# Design review: a minibinder against a Chloroflexota Mrr domain protein

The target was a type IV restriction endonuclease Mrr domain-containing protein from Chloroflexota, possibly a single domain of it: MPSTRELCQLARQAGYEVIGEQQIRTNRWLLTLRDAEHAELLVLVQARRLVVAADVQDLAELVQLRRASRGILLVYGGTFSPAAQRTLAELPGAPLQLCGALPPAAPPAPDERIKVVAPHPIG

The starting design was a 94-residue minibinder: MPSYSDREVRRIARSFWRIIKASGFERVLKIMERIADKHGFSPEAKEAAKNVRKAVKEGREDAVLAILLAVRDDDEVMDQLEALKEELEEELSQ

A model of the two together, with the target as the first chain:
């Protein structure tokens, strides 16, 4: 089980500025981050074996309520259910992403032509 | 100490009531047992799931909510029950 401090460190290591953090439950956090383009995004962290459709809906509501530029639903130590993936697909205009790891805040510099392609969660 | 909100607990309870009541109780039992085994439910989560199905079979909607409220502060149990609800909905709604 990660700590809030560890999650913030992971976000900084990925290149984000951490603007805020809130632990909602023992296994659920909301991070407010700023990316390399200075856009604010929400990261809802779920440390559970199965991330469900309701988690996607919760993030969608938070992004809308907080007027964030986008949202990331981050699973820690688990997977996304088929229903969660379908729920995201049914929100095609929503700026949401399902991830197993935080994507870099900015892509690597011009040497990206040698970029290692990693599996990317849908969204 | 943070826990599932009243809104979350009521949503889960209503979903269990609706889908189990609309389906065959023996079919639901077999599916719930398989899902519980697949995810390695704790004894507490297995007991809660059994009691939820029994409450629906007996037509006691208020008992479904009471069962979930009794375990609401156990995040592992609540996470397992929410996963159960979603996978049950997926299998029975198709």
């Amino acid at each position: 089980m990660p700590s809030t401090r560890e999650l913030c460190q992971l976000a900084r290591q990925a290149g984000y500025e951490v603007i805020g953090e809130q632990q909602i439950r023992t296994n659920r956090w909301l991070l407010t981050l700023r990316d390399a383009e200075h856009a604010e995004l929400l990261v809802l962290v779920q440390a559970r074996r199965l991330v469900v459709a309701a988690d996607v809906q919760d993030l969608a509501e938070l992004v809308q309520l907080r007027r964030a530029s986008r949202g990331i639903l981050l699973v820690y130590g688990g997977t996304f259910s088929p229903a969660a993936q379908r729920t995201l697909a049914e929100l095609p205009g929503a700026p949401l992403q399902l991830c197993g790891a935080l994507p870099p805040a900015a892509p690597p510099a011009p040497d990206e032509r040698i970029k290692v392609v990693a599996p990317h969660p849908i969204g | 100490m943070p826990s599932y909100s009243d809104r979350e607990v009521r949503r889960i309870a209503r979903s269990f009531w609706r889908i189990i009541k609309a389906s065959g109780f023996e079919r639901v039992l077999k599916i719930m047992e398989r899902i519980a085994d697949k995810h390695g439910f704790s004894p507490e989560a297995k007991e809660a799931a059994k009691n939820v199905r029994k409450a629906v079979k007996e037509g006691r909607e208020d008992a479904v909510l009471a069962i979930l409220l009794a375990v609401r502060d156990d995040d592992e149990v609540m996470d397992q029950l929410e996963a159960l609800k979603e996978e049950l909905e997926e299998e029975l709604s198709q």

The site combined arginines (target R25, R28 and R48), a nonpolar patch (target L50, V52 and A83) and acidic helical residues (target D55, D58 and E61). The binder engaged it mainly through helix 5, helix 1 and the N-terminal loop. All structures and binding changes here were computed, not measured.

Each variant was built on the incumbent, the best design so far, and its mutations were kept only where stated. All mutations were in the binder.

## D79N, E82L and E86D

Binder D79 and E82 formed salt bridges with target R48, while binder E86 hydrogen-bonded to target S81 and the A53 backbone. In silico, the D79N/E82L/E86D variant's affinity declined sharply relative to the starting design. No reliable pose emerged, plausibly because R48 lost both acidic partners.

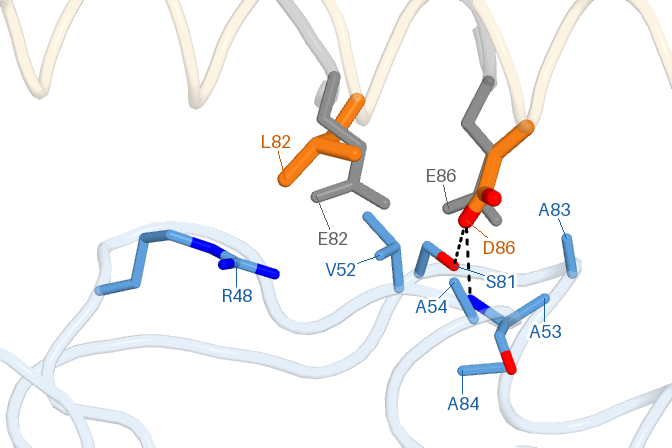
E86D and E82L near target R48, V52, A53 and S81, with old side chains gray, new ones orange and target residues blue. Dashes in these pictures mark polar contacts in a single prediction; the description keeps to bonds found in a majority of the models.

## H39S

Binder H39, in helix 2, made a backbone hydrogen bond with target R49. Variant H39S behaved in the model as a severely compromised binder. It could not be placed with confidence. A backbone bond need not depend on the side chain, so lost bulk may have mattered.

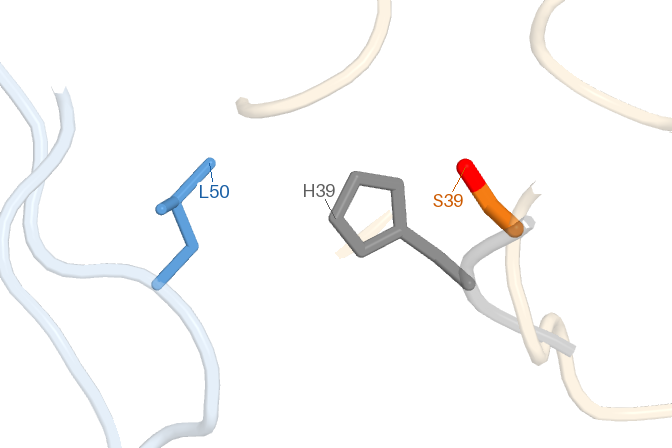
H39S beside target L50.

## E8Q, R11N and E82Q

In binder helix 1, E8 paired with target R25 and R28, and R11 grazed target A54; binder E82 paired with target R48. Modeling suggested that E8Q/R11N/E82Q greatly loosened binding. The pose became uncertain, perhaps because neutral amides could not replace the salt bridges.

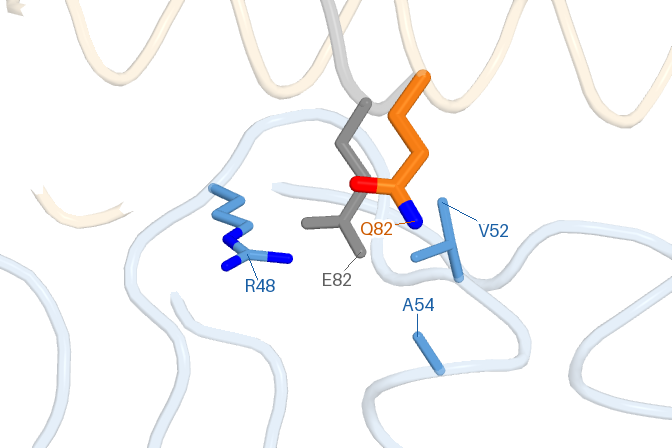
E82Q near target R48, V52 and A54.

## H39W and E82Y

These mutations put large aromatics at binder H39, which bonded to target R49, and binder E82, which touched target R48 and V52. Predicted recognition of the target was poorer than in the incumbent. In a shifted pose, W39 lay against target L50, T79, S81 and P82, while Y82 kept only V52. The added packing apparently did not repay lost salt bridges to target R28, R48 and E61.

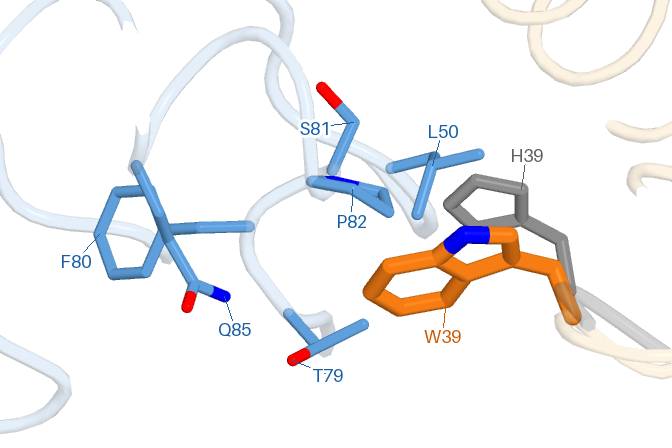
H39W near target L50, T79, S81 and P82, with the old binder overlaid on the new pose.

## S3G

Binder S3, in the N-terminal loop, only brushed target R25. With S3G, the binder was predicted to grip the target far better, and it became the incumbent. G3 still only brushed R25, while binder P2 eased off target I24 and binder E86 gained packing against target S81. These small changes hardly explained the gain; glycine may have let the loop adopt a more favorable shape.

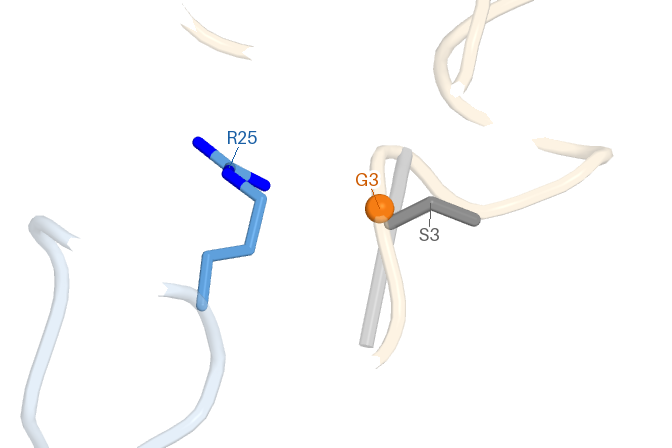
S3G beside target R25.

## E8D and E82K

Binder E8 bridged target R25 and R28, and binder E82 paired with target R48 near the like-charged D55. For E8D/E82K, the computed binding verdict was strongly unfavorable. No dependable pose remained. Lysine might have suited D55 but probably repelled R48, and the shorter aspartate may have reached its arginines poorly.

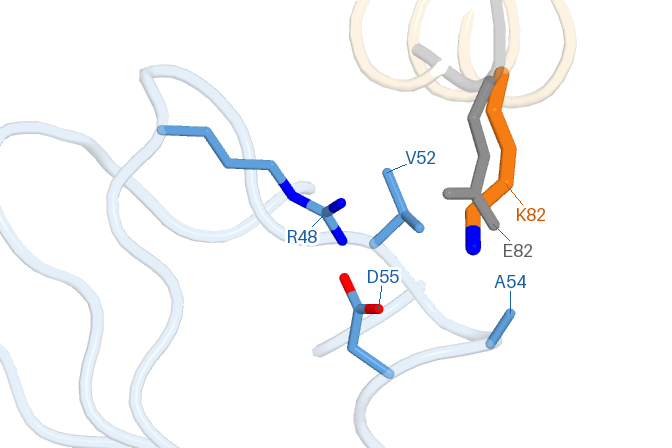
E82K near target R48, V52 and D55.

## G3E

G3E added an acidic side chain where binder G3 skimmed target R25. In silico, affinity fell far below the incumbent's. E3 formed no salt bridge with R25, and binder E86 lost its packing against target S81. This fitted the idea that backbone freedom mattered more here than complementary charge.

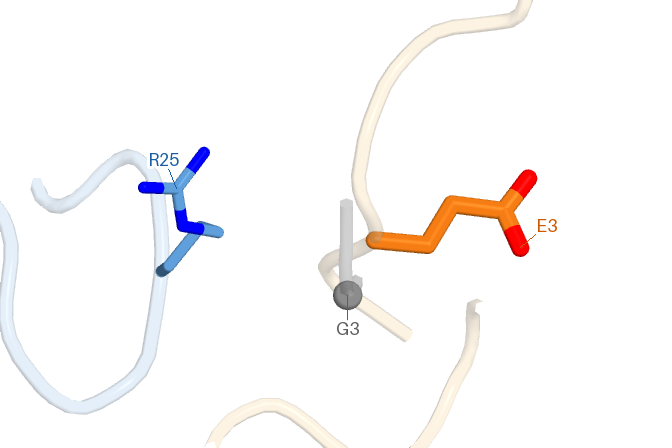
G3E beside target R25.

## Y4R

Binder loop residue Y4 rested on target R25 and hydrogen-bonded to target R48. Variant Y4R behaved in the model as roughly equivalent to the incumbent and was not kept. R4 still lay against R25, despite the like charge of both arginines. Salt bridges to target R28 and E61 disappeared, possibly offset by new backbone hydrogen bonds from binder G40 and D79 to target R49 and R48.

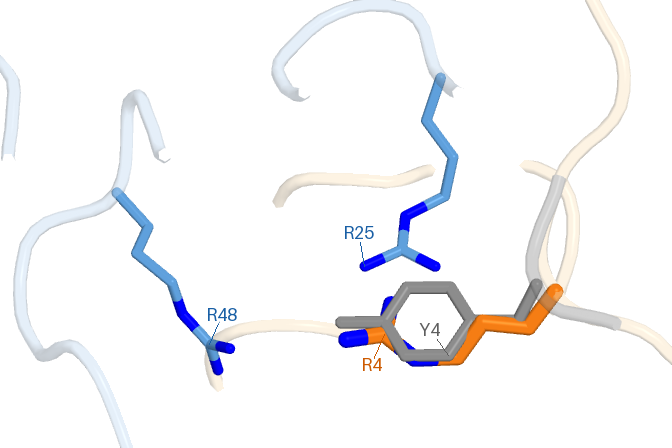
Y4R near target R25 and R48.

## P2D, G3D and Y4K

Binder P2 and G3 lightly touched target R25, while binder Y4 engaged both R25 and R48. The modeled complex suggested that P2D/G3D/Y4K greatly loosened binding. None of the new residues held a steady target contact, although binder D79 gained a salt bridge to target R28. Losing both the glycine and the ring may have disengaged the loop.

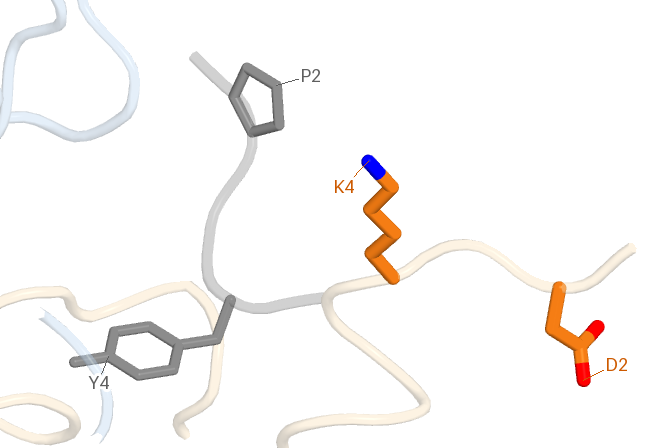
Y4K and P2D, with the old binder overlaid on the new pose and no target residue close enough to draw.

## D75N and E82M

In helix 5, binder D75 touched target R25 and hydrogen-bonded to target T26, while binder E82 paired with target R48. In the D75N/E82M variant, predicted recognition was far poorer than in the incumbent. No convincing complex formed. Methionine's inability to pair with R48 was a plausible cause, though the two mutations could not be separated.

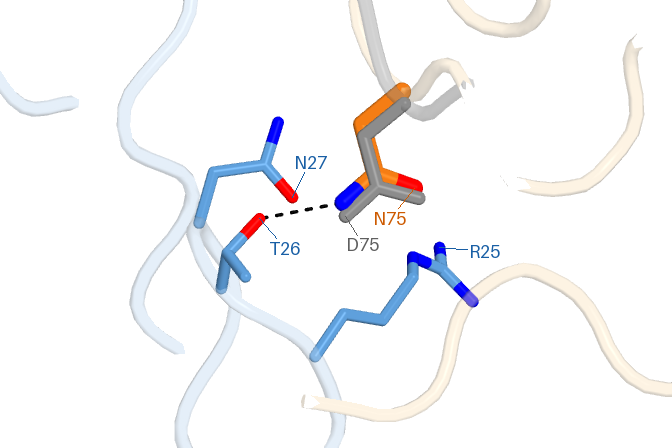
D75N near target R25, T26 and N27.

## M1Q and D75H

Binder M1 lay against target Q23 and R25, and binder D75 bonded to the side chain and backbone of target T26. With M1Q/D75H, the binder was predicted to grip better, and both mutations were kept. Q1 made only glancing contacts, while H75 packed against target T26 and N27. Binder R11 gained a salt bridge to target D58, and binder Y4 moved its hydrogen bond from target R48 to R25. The benefit may have come from this wider resettling.

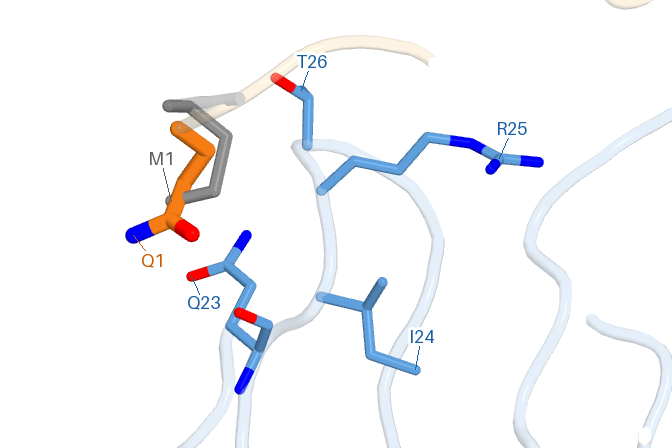
M1Q near target Q23, I24, R25 and T26.

## Y4E and E86L

Binder Y4 now bonded to and leaned on target R25, while binder E86 hydrogen-bonded to target A53 and S81 beside V52. For Y4E/E86L, the computed verdict was strongly unfavorable. The binder had no reliable placement. Leucine's side chain cannot accept hydrogen bonds, a likely cost alongside the loss of the ring.

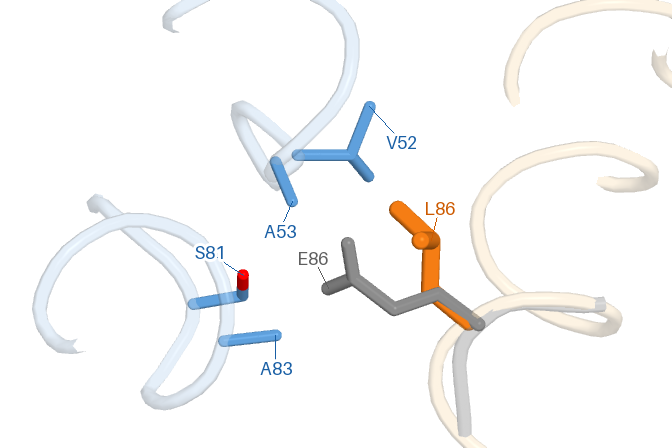
E86L near target V52, A53, S81 and A83, with the variant overlaid on the earlier pose.

## A83I and E86D

Binder A83 grazed target R48, L50 and V52, and binder E86 packed against target V52 and A83. In silico, the A83I/E86D variant's affinity declined. I83 reached target L50, while D86 kept the hydrogen bonds to target A53 and S81 but lost target A83. Contacts from binder E8 to target R28 and binder H75 to target N27 also vanished, suggesting a disturbed fit.

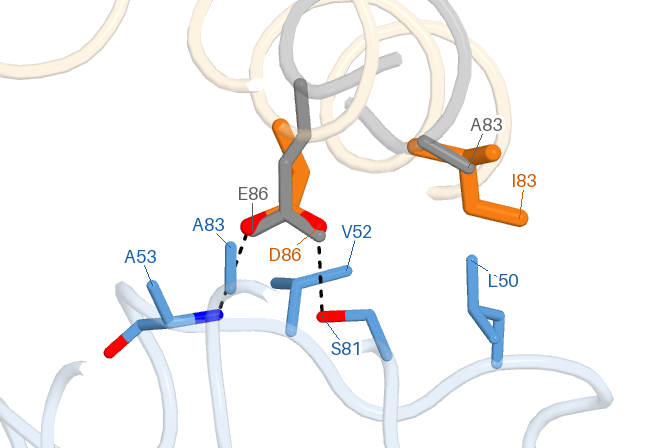
E86D and A83I near target L50, V52, A53 and S81.

## H39F, H75N and E86D

Binder H39 bonded to target R49, H75 rested on target T26 and N27, and E86 bonded to target A53 and S81. Variant H39F/H75N/E86D behaved in the model as a badly compromised binder. F39 added packing against target L50, but N75 scarcely reached the target and D86 lost the A53 bond. Loosening helix 5 at two points probably outweighed the added contact.

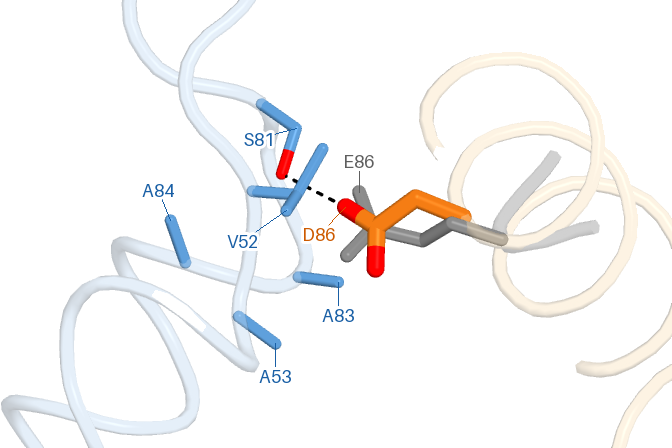
E86D near target V52, A53 and S81.

## Y4F, E86D and E90W

Binder Y4 hydrogen-bonded to target R25, and E86 to target A53 and S81; binder E90, late in helix 5, paired with target R86. The modeled complex suggested that Y4F/E86D/E90W tightened binding, and it became the incumbent. F4 still lay on R25, D86 kept both hydrogen bonds, and W90 spread over target P82, A83 and R86. Binder A83 also regained target L50. The broad indole may have more than repaid the lost salt bridge, though no mutation was isolated.

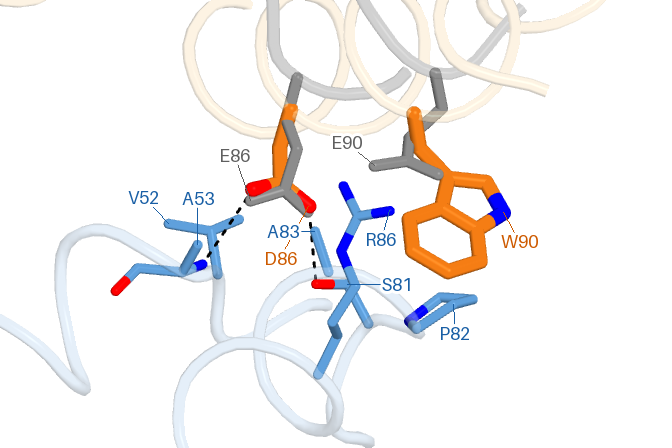
E86D and E90W near target A53, S81, P82, A83 and R86.

## P2F, D79N and E82Y

Binder P2 skirted target I24 through T26, while binder D79 and E82 both paired with target R48. In the P2F/D79N/E82Y variant, predicted recognition was far poorer than in the incumbent. The pose was unresolved, as when both acids were removed before, again suggesting that R48 needed acidic partners.

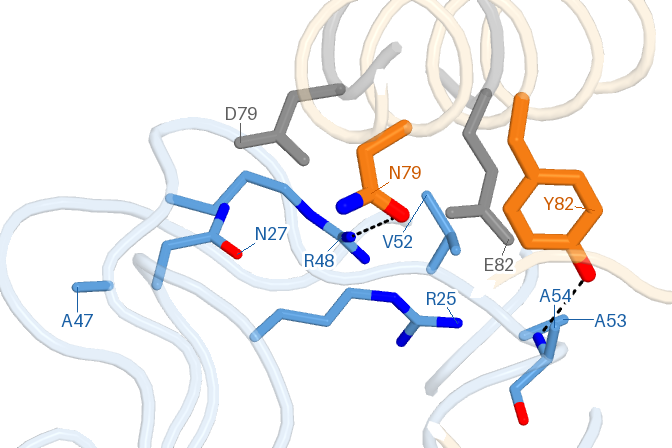
D79N and E82Y near target N27, R48 and V52.

## W90M

Binder W90 covered target P82, A83 and R86. With W90M, the binder was predicted to grip far worse. M90 touched the same residues, but helix 1 lost salt bridges to target R28, D58 and E61 as new contacts formed at target R49 and L50. The rigid indole may have held the binder in an orientation that flexible methionine could not.

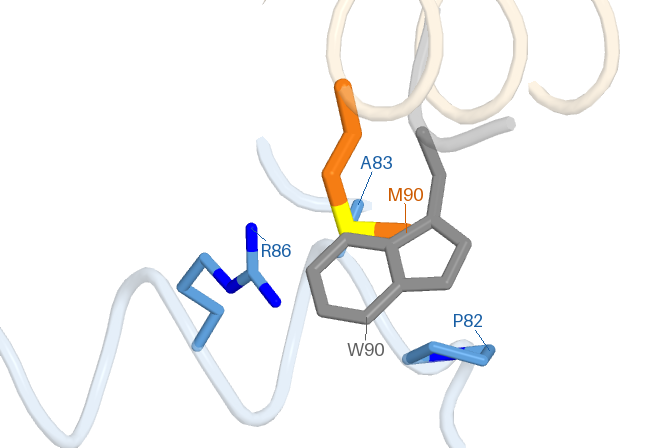
W90M near target P82, A83 and R86.

## H39F and E89D

Binder H39 now only grazed target L50, and binder E89, in helix 5, had no lasting target contact. For H39F/E89D, the computed verdict was strongly unfavorable. F39 settled against target L50 and P82, while D89 remained unengaged. The contacts did not explain the loss, though aspartate's lower helix propensity might have contributed.

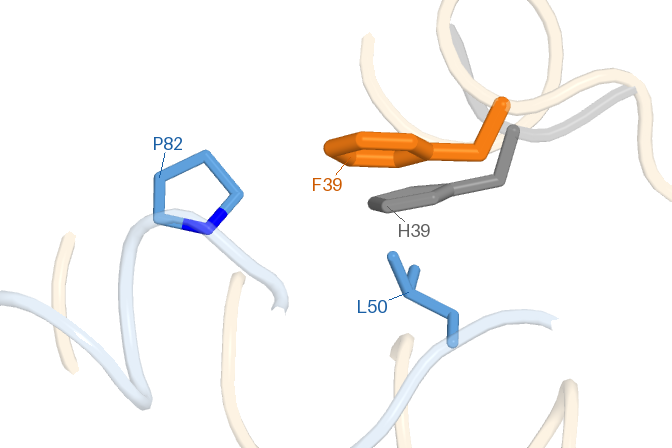
H39F near target L50 and P82, with the old binder overlaid on the new pose.

## H39F and E87Q

Binder H39 brushed target L50, against which binder E87 packed from helix 5. In silico, the H39F/E87Q variant's affinity was on par with the incumbent's, and it was not kept. F39 made a backbone hydrogen bond with target R49, and Q87 retained L50, suggesting that this contact needed no charge. The apparent tolerance of H39F pointed tentatively to E89D as the previous variant's problem.

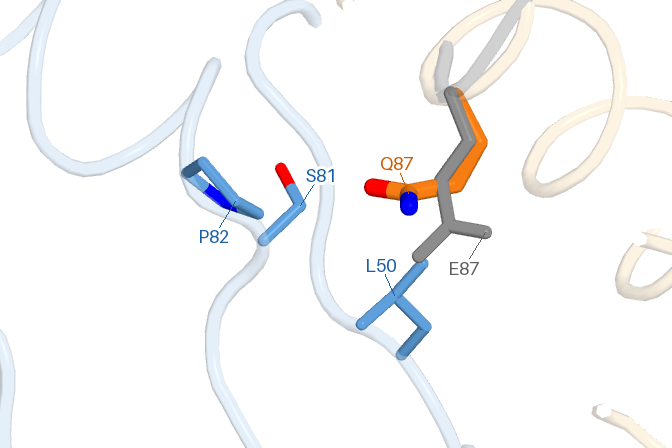
E87Q near target L50, S81 and P82.

## M1Q, S3G, Y4F, D75H, E86D and E90W together

The best design carried these six mutations, had a confidently modeled interface and was predicted to bind far better than the start.

Its sequence was: QPGFSDREVRRIARSFWRIIKASGFERVLKIMERIADKHGFSPEAKEAAKNVRKAVKEGREDAVLAILLAVRDDHEVMDQLEALKDELEWELSQ

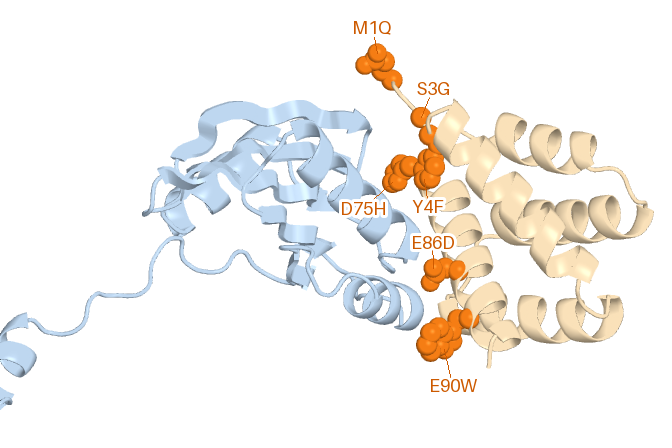
The final complex, with the target pale blue, the binder pale orange and side chains that differ from the start as orange spheres.

## What the predictions favored

The predictions favored an interface carried by binder helix 5, with acids at 79 and 82 facing target R48. Every variant that replaced either fared worse, although all carried other mutations. Binder position 86 suited a carboxylate bonding to target S81 and the A53 backbone, with aspartate part of an improvement only alongside Y4F and E90W. Packing came from binder H75 on target T26 and N27, binder A83 and E87 on target L50, and binder W90 on target P82, A83 and R86.

Elsewhere, the favored binder had glycine at 3 and a side chain at 4 able to lie against target R25. Its helix 1 residues R7, E8 and R11 met opposite charges at target E61, R25/R28 and D58, respectively.

Single mutations argued against glutamate at binder position 3, serine at 39 and methionine at 90. Combined mutations cautioned, less directly, against asparagine at 75, leucine at 86, aspartate at 89 and a heavily charged N-terminal loop. Extra packing on target L50 was not enough to ensure better predicted binding.